# Mutating a nanobody against a Diplocloster agilis FxLYD domain-containing protein

Target, the FxLYD domain-containing protein: MNISDLKWDNNSSYYVCTGKVKNNGSNTYYYITVKGSFKDAKGNVLDSDLKYAVGSEGLAPGEASSFRLSVEKDYRLTDCSVRLMDFEK

Starting nanobody, numbered sequentially along its chain: QVQLVESGGGLVQAGGSLRLSCAASGSLSGVEFMGWYRQAPGKQRELVAAISIRGRILYADSVKGRFTLSRDNAKNTVYLQMNSLKPEDTAVYYCNVSKEVNYWGQGTQVTVSS

Co-folded model of the target and the binder:
Amino acid sequence: MNISDLKWDNNSSYYVCTGKVKNNGSNTYYYITVKGSFKDAKGNVLDSDLKYAVGSEGLAPGEASSFRLSVEKDYRLTDCSVRLMDFEK
Amino acid sequence: QVQLVESGGGLVQAGGSLRLSCAASGSLSGVEFMGWYRQAPGKQRELVAAISIRGRILYADSVKGRFTLSRDNAKNTVYLQMNSLKPEDTAVYYCNVSKEVNYWGQGTQVTVSS
Repeated sequence: MNISDLKWDNNSSYYVCTGKVKNNGSNTYYYITVKGSFKDAKGNVLDSDLKYAVGSEGLAPGEASSFRLSVEKDYRLTDCSVRLMDFEK
Repeated sequence: QVQLVESGGGLVQAGGSLRLSCAASGSLSGVEFMGWYRQAPGKQRELVAAISIRGRILYADSVKGRFTLSRDNAKNTVYLQMNSLKPEDTAVYYCNVSKEVNYWGQGTQVTVSS
């Protein structure tokens, strides 16, 4: 599975990281959890968020699902990185 | 780099309670989440509860109001208080410490009889 289309955005209350998880494999996966690491300019992780990209509905081969990770506004944050948390077999 | 010691699982009747503990040791700088996942027979592993580096606690919808995650920073330990247990909560519960990579405990069995 691949994460793609990462976008960093902010508003008056939140810093937001969005993207997609795409199933490039041959199996359906369930309970796909993504972790966002929200970083300063030096790469230090200052905050984090955790979301289901997919729950019990599953993600079939070739399908993609969007996620939205967010943390409270902190002027030091300049970037986010996203990783899959779940190692489904 | 990170060792996780889980305890507190067992057999309990529906409506009962259990408290899981997970003590973390080793290289603990840079931890982003600590928490619990579970895996029932024939099912995939799912998030139960996690606490962030800033102390925000996240719960799966299926456990909200029944489970409480807490953390003792001095002991690098998280606890999962599980109340009002249902047979559907039967699973192996895995402690997770998430840094750049994920660390998993060996799992502790929780069995809820009807």

All structures and outcomes here were computed predictions; no binding was measured.

## Round 1: E32N+F33D+R54N

With E32N+F33D+R54N, the binder's predicted hold loosened sharply. Glu32 had formed a salt bridge with target Lys35, Phe33 had rested against that lysine, and Arg54 had paired with target Asp47 and Asp74. The variant could not be placed reliably, and the starting sequence remained the working design.

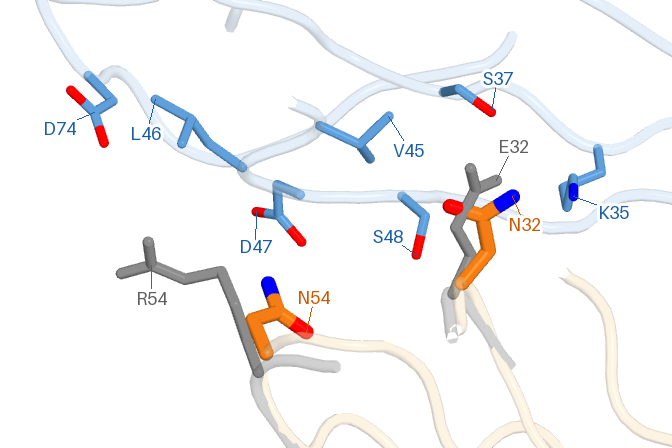
E32N and R54N overlaid on the earlier pose near target Lys35, Asp47 and Asp74, with old side chains gray, new ones orange and target residues blue. Throughout, dashed lines are the polar contacts of just the one model drawn; the text goes by what most predictions agree on, which may be fewer bonds.

## Round 2: I53L+K99M+N102D

Once I53L+K99M+N102D was made, the modelled interaction strengthened, and this became the working design. Asp102 kept the asparagine's contact with target Met85, adding a salt bridge to target Arg83 and a hydrogen bond to the backbone of target Asp86. Met99's backbone also reached that arginine, while Leu53's packing narrowed to target Leu46. The new charge pair plausibly helped, although no mutation was tested alone.

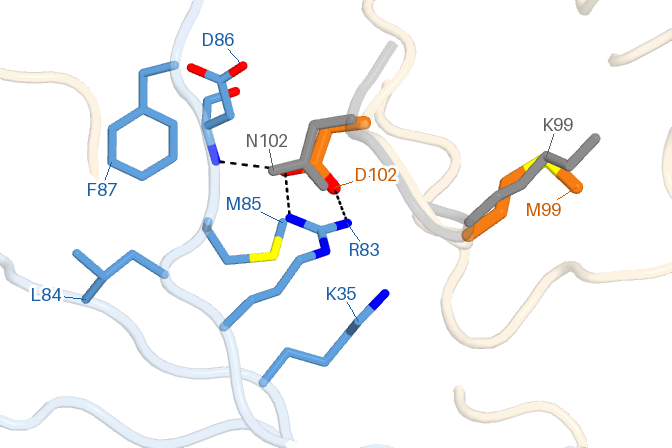
N102D and K99M with target Lys35, Arg83, Met85 and Asp86.

## Round 3: R56N+D102E

R56N+D102E was predicted to be unfavorable. Asn56 lost the arginine's salt bridge to target Asp49 and its hydrogen bond to the backbone of target Ser48. The longer Glu102 reached both target Arg83 and Lys35, but the binder shifted and its Glu32 lost the salt bridge to that lysine.

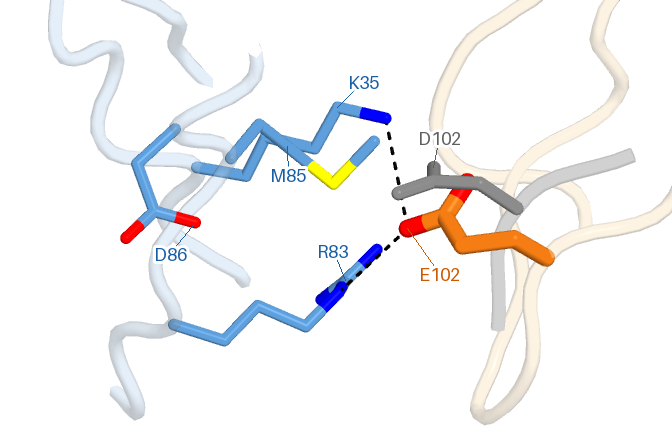
D102E with target Lys35, Arg83 and Met85.

## Round 4: F33Y+N96E

The prediction for F33Y+N96E was reduced binding. Tyr33 retained the ring's packing and added hydrogen bonds to the target backbone at Ser48 and Leu50. Position 96 only grazed target Met85 before and after, so its new charge may have been poorly accommodated. Extra hydrogen bonds did not guarantee improvement.

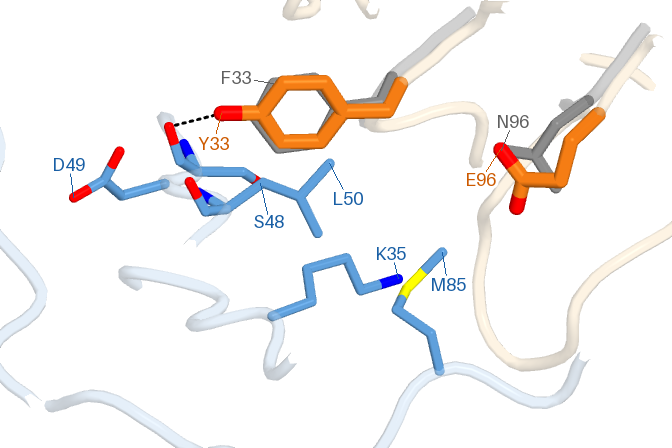
F33Y and N96E with target Ser48, Leu50 and Met85.

## Round 5: R56Y+L58M+E100K

With R56Y+L58M+E100K, the computed hold loosened. Tyr56 made no lasting contact where arginine had engaged target Ser48 and Asp49. That loss seemed the likeliest cause, since Met58 still lay against target Leu50 and Lys100 kept the backbone hydrogen bond to target Arg83.

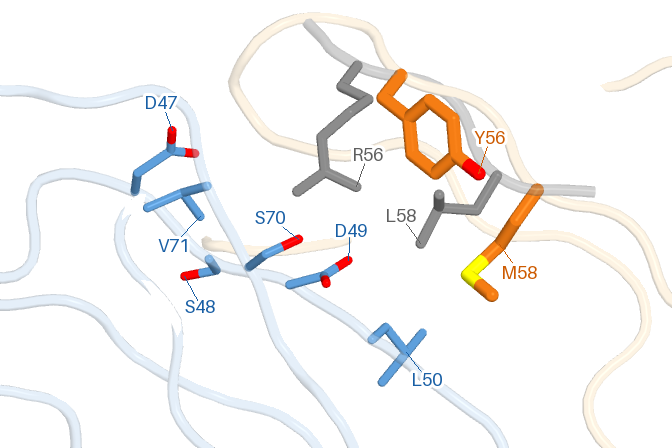
R56Y and L58M with target Ser48, Asp49 and Leu50.

## Round 6: L58I+D102T

Once L58I+D102T was introduced, the predicted interaction was severely undermined. Ile58 preserved contact with target Leu50, but neutral Thr102 gave up the bonds to target Arg83 and Asp86 and merely brushed target Met85, suggesting that the carboxylate mattered.

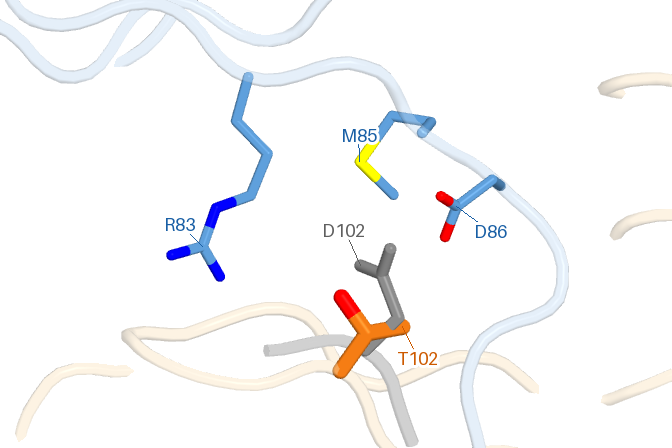
D102T with target Arg83, Met85 and Asp86.

## Round 7: L53N+R54Q+D102K

L53N+R54Q+D102K was computed to be strongly unfavorable. The binder sat differently: Asn53 and Gln54 left target Leu46 and Asp47 for target Tyr52 and Tyr31, and Lys102 paired with target Asp49 instead of Arg83. Removing one charge and reversing another probably spoiled the original electrostatic match.

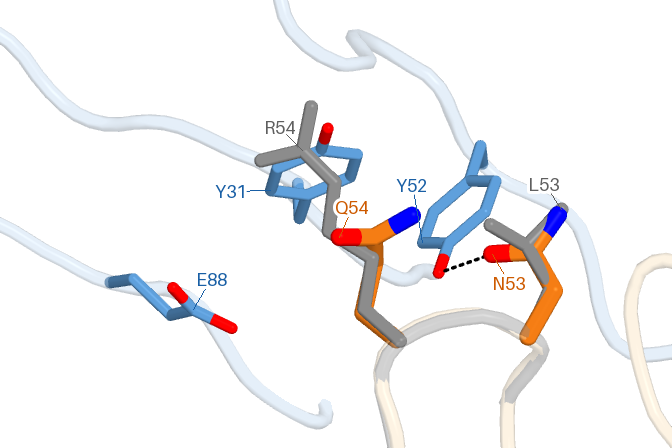
R54Q and L53N near target Tyr31 and Tyr52, with the old binder overlaid on the new pose.

## Round 8: F33N+E100Q+D102Y

For F33N+E100Q+D102Y, the prediction was greatly reduced binding, and no dependable arrangement emerged. Losing both Phe33's hydrophobic surface against target Lys35 and Asp102's charge beside target Arg83 may have been responsible.

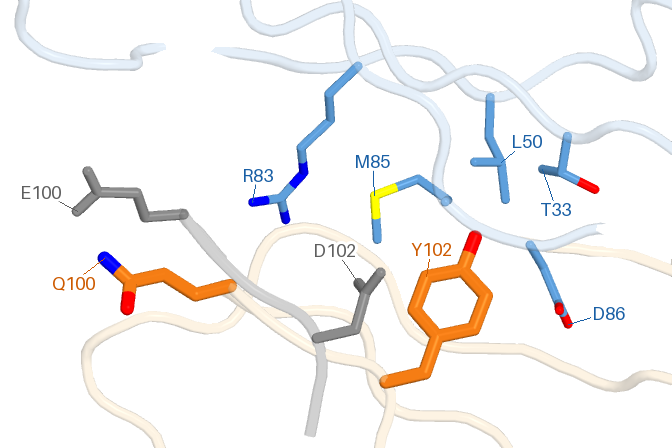
D102Y and E100Q with target Arg83, Met85 and Asp86.

## Round 9: L28I+L53F+D102N

With L28I+L53F+D102N, the expected hold was about unchanged, so the working design stayed. Asn102 kept contact with target Met85 but lost the salt bridge to target Arg83, while Phe53 extended its packing from target Leu46 to Asp47. Neither residue at position 28 engaged the target consistently.

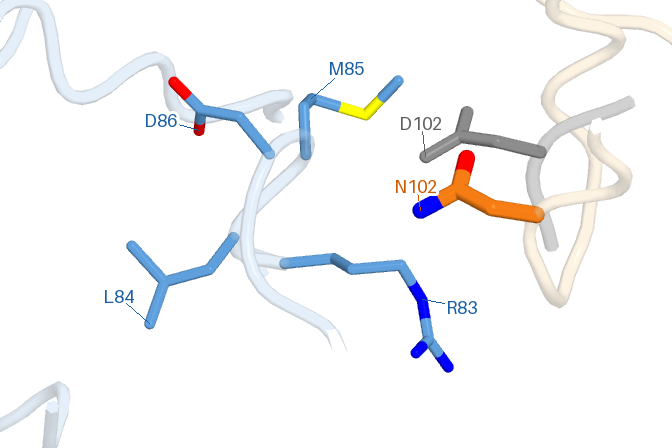
D102N with target Arg83, Met85 and Asp86.

## Round 10: L28I+D102N

Once L28I+D102N was made, the modelled interaction weakened. Asn102 again lacked the aspartate's bonds to target Arg83 and Asp86. Only L53F separated this variant from the previous one, so the phenylalanine had apparently offset the cost of this pair.

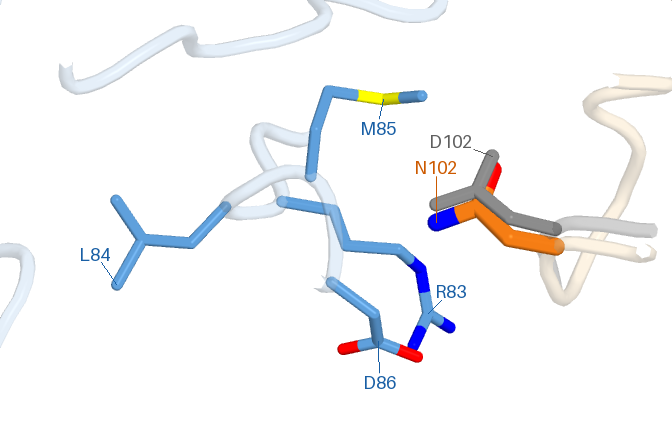
D102N beside target Arg83 through Asp86.

## Round 11: L53I+M99R+E100D

L53I+M99R+E100D had essentially no predicted effect and was not kept. Ile53 traded target Leu46 for Val45 and Asp47. Positions 99 and 100 still bonded to the target through their backbones, which could explain why they accepted these side chains.

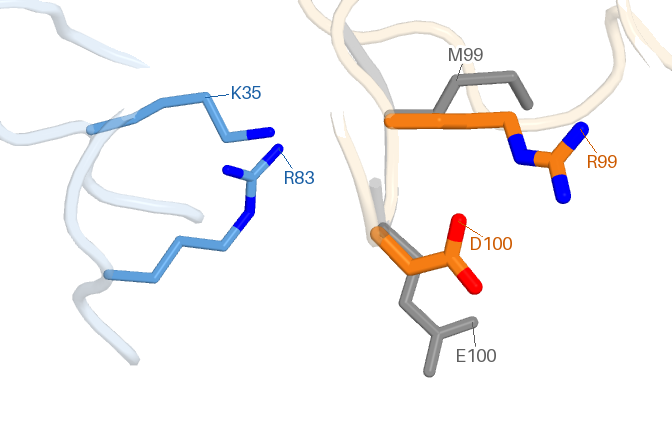
M99R and E100D with target Lys35 and Arg83.

## Round 12: L53M+R56H+E100M

L53M+R56H+E100M was predicted to reduce binding. His56, shorter than arginine and mostly uncharged, lost the bonds to target Ser48 and Asp49. Met53 only skimmed the target from Val45 to Ser48, while Met100 retained its backbone bond.

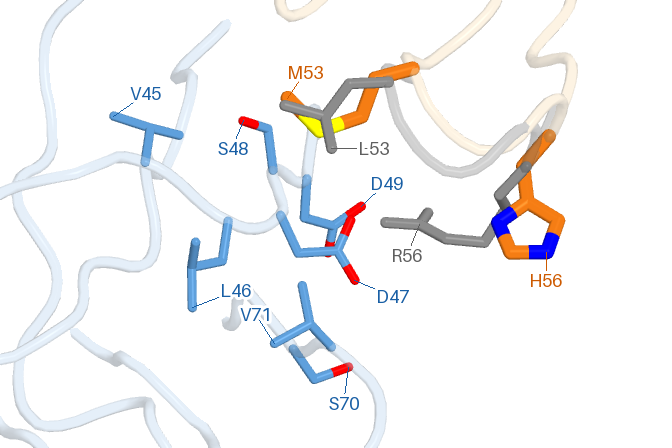
R56H and L53M with target Val45 through Asp49.

## Round 13: L28T+F33I

With L28T+F33I, the predicted hold tightened, and both CDR1 mutations joined the working design. Phe33 had touched target Lys35, Ser48, Asp49 and Leu50; Ile33 touched only the lysine, and position 28 still made no stable contact. Binder Glu32 now bonded to target Ser48 through its own backbone, and framework Tyr37 and Gln44 met target Asp86 and Glu88. A smaller hydrophobic side chain may have let the binder settle better, though Thr28 could also have contributed.

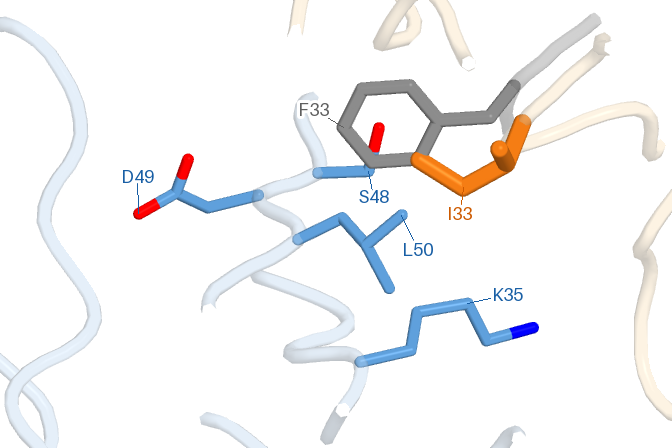
F33I with target Lys35, Ser48, Asp49 and Leu50.

## Round 14: E32D+L58W

Once E32D+L58W was introduced, the computed interaction weakened greatly. The shorter Asp32 kept the salt bridge to target Lys35 but lost contact with target Ser37 and Val45. Bulky Trp58 lay against target Asp49 and Leu50, where leucine had spanned Leu50 to Tyr52, and the binder shifted. Shape seemed to matter even with charge conserved.

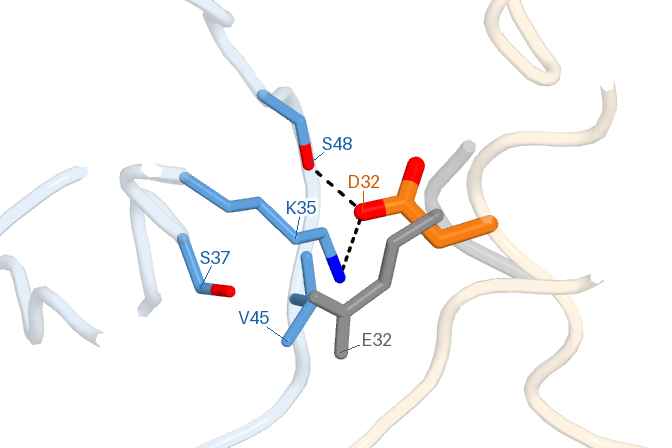
E32D with target Lys35, Ser37, Val45 and Ser48.

## Round 15: L53Y+M99A

L53Y+M99A was modelled as highly unfavorable. Leu53 had nestled against target Val45, Leu46 and Asp47, with a backbone bond to target Ser48; Tyr53, perhaps too large or polar, scarcely reached that serine. Ala99 kept its backbone bond to target Lys35 but lost the one to Arg83.

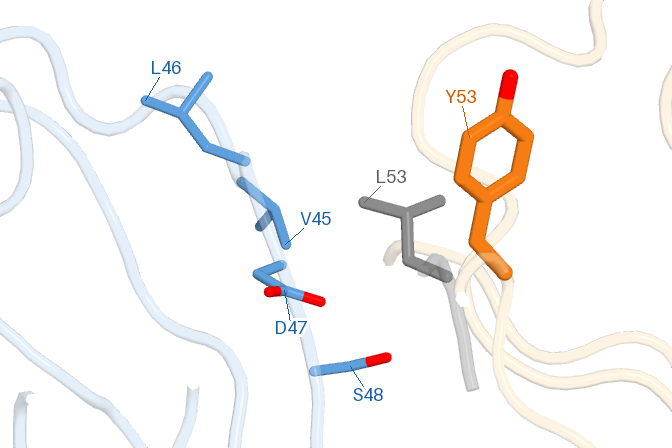
L53Y with target Val45 through Ser48.

## Round 16: E32I+L58V+D102T

The prediction for E32I+L58V+D102T was far weaker binding. The mutations removed the acidic partners of target Lys35 and Arg83 and shortened the side chain facing target Leu50. The variant's placement was too uncertain to assign new contacts.

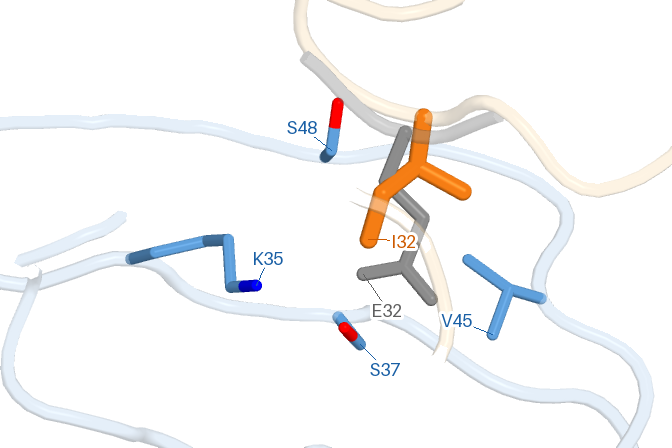
E32I with target Lys35, Ser37 and Val45.

## Round 17: L53K+L58W

With L53K+L58W, the modelled hold loosened. Lys53 exchanged leucine's packing for a hydrogen bond to the backbone of target Val45, and Trp58 again lost target Lys51 and Tyr52. Either change in packing could have been the cause.

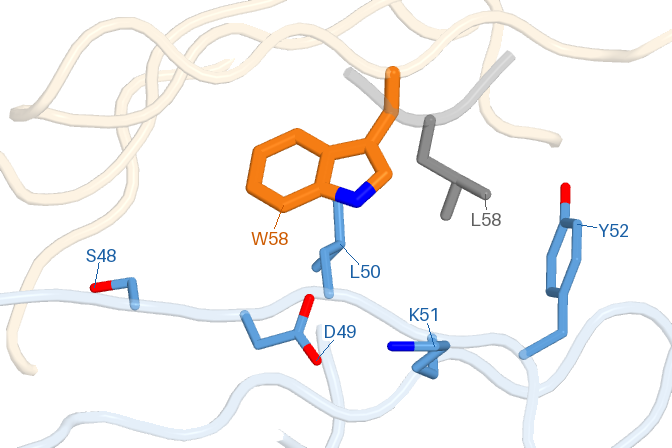
L58W with target Asp49 through Tyr52.

## The final design: L28T+F33I+I53L+K99M+N102D

The best design combined rounds 2 and 13 and was predicted to bind far better than the starting nanobody.

Final sequence: QVQLVESGGGLVQAGGSLRLSCAASGSTSGVEIMGWYRQAPGKQRELVAAISLRGRILYADSVKGRFTLSRDNAKNTVYLQMNSLKPEDTAVYYCNVSMEVDYWGQGTQVTVSS

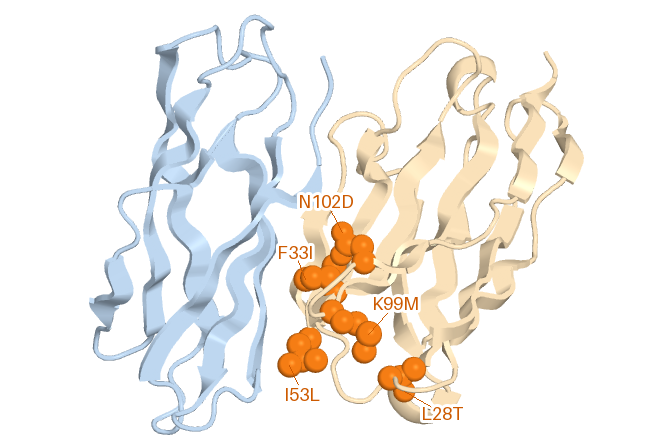
The final complex, with the target pale blue, the binder pale orange and mutated side chains as orange spheres.

## What this target wanted from a binder

The predictions favored matching charges on two target patches. Binder Glu32 and Asp102 paired with basic target Lys35 and Arg83, supported by hydrogen bonds from binder Ser98 and the Met99 backbone. In CDR2, Arg54 and Arg56 engaged acidic target Asp47, Asp49 and Asp74.

Around these pairs, the predictions favored medium-sized hydrophobic side chains: Ile33 against target Lys35, Leu53 against target Val45 to Asp47, and Leu58 against target Leu50 to Tyr52. Position 53 also appeared to accept isoleucine or phenylalanine, and positions 99 and 100 allowed some variation.

Variants generally fared worse when they removed those charges, changed the length of either acid, put polar residues at 53 or replaced Leu58. Because mutations always came in groups, these were inferred patterns to avoid, with the cost of each one uncertain.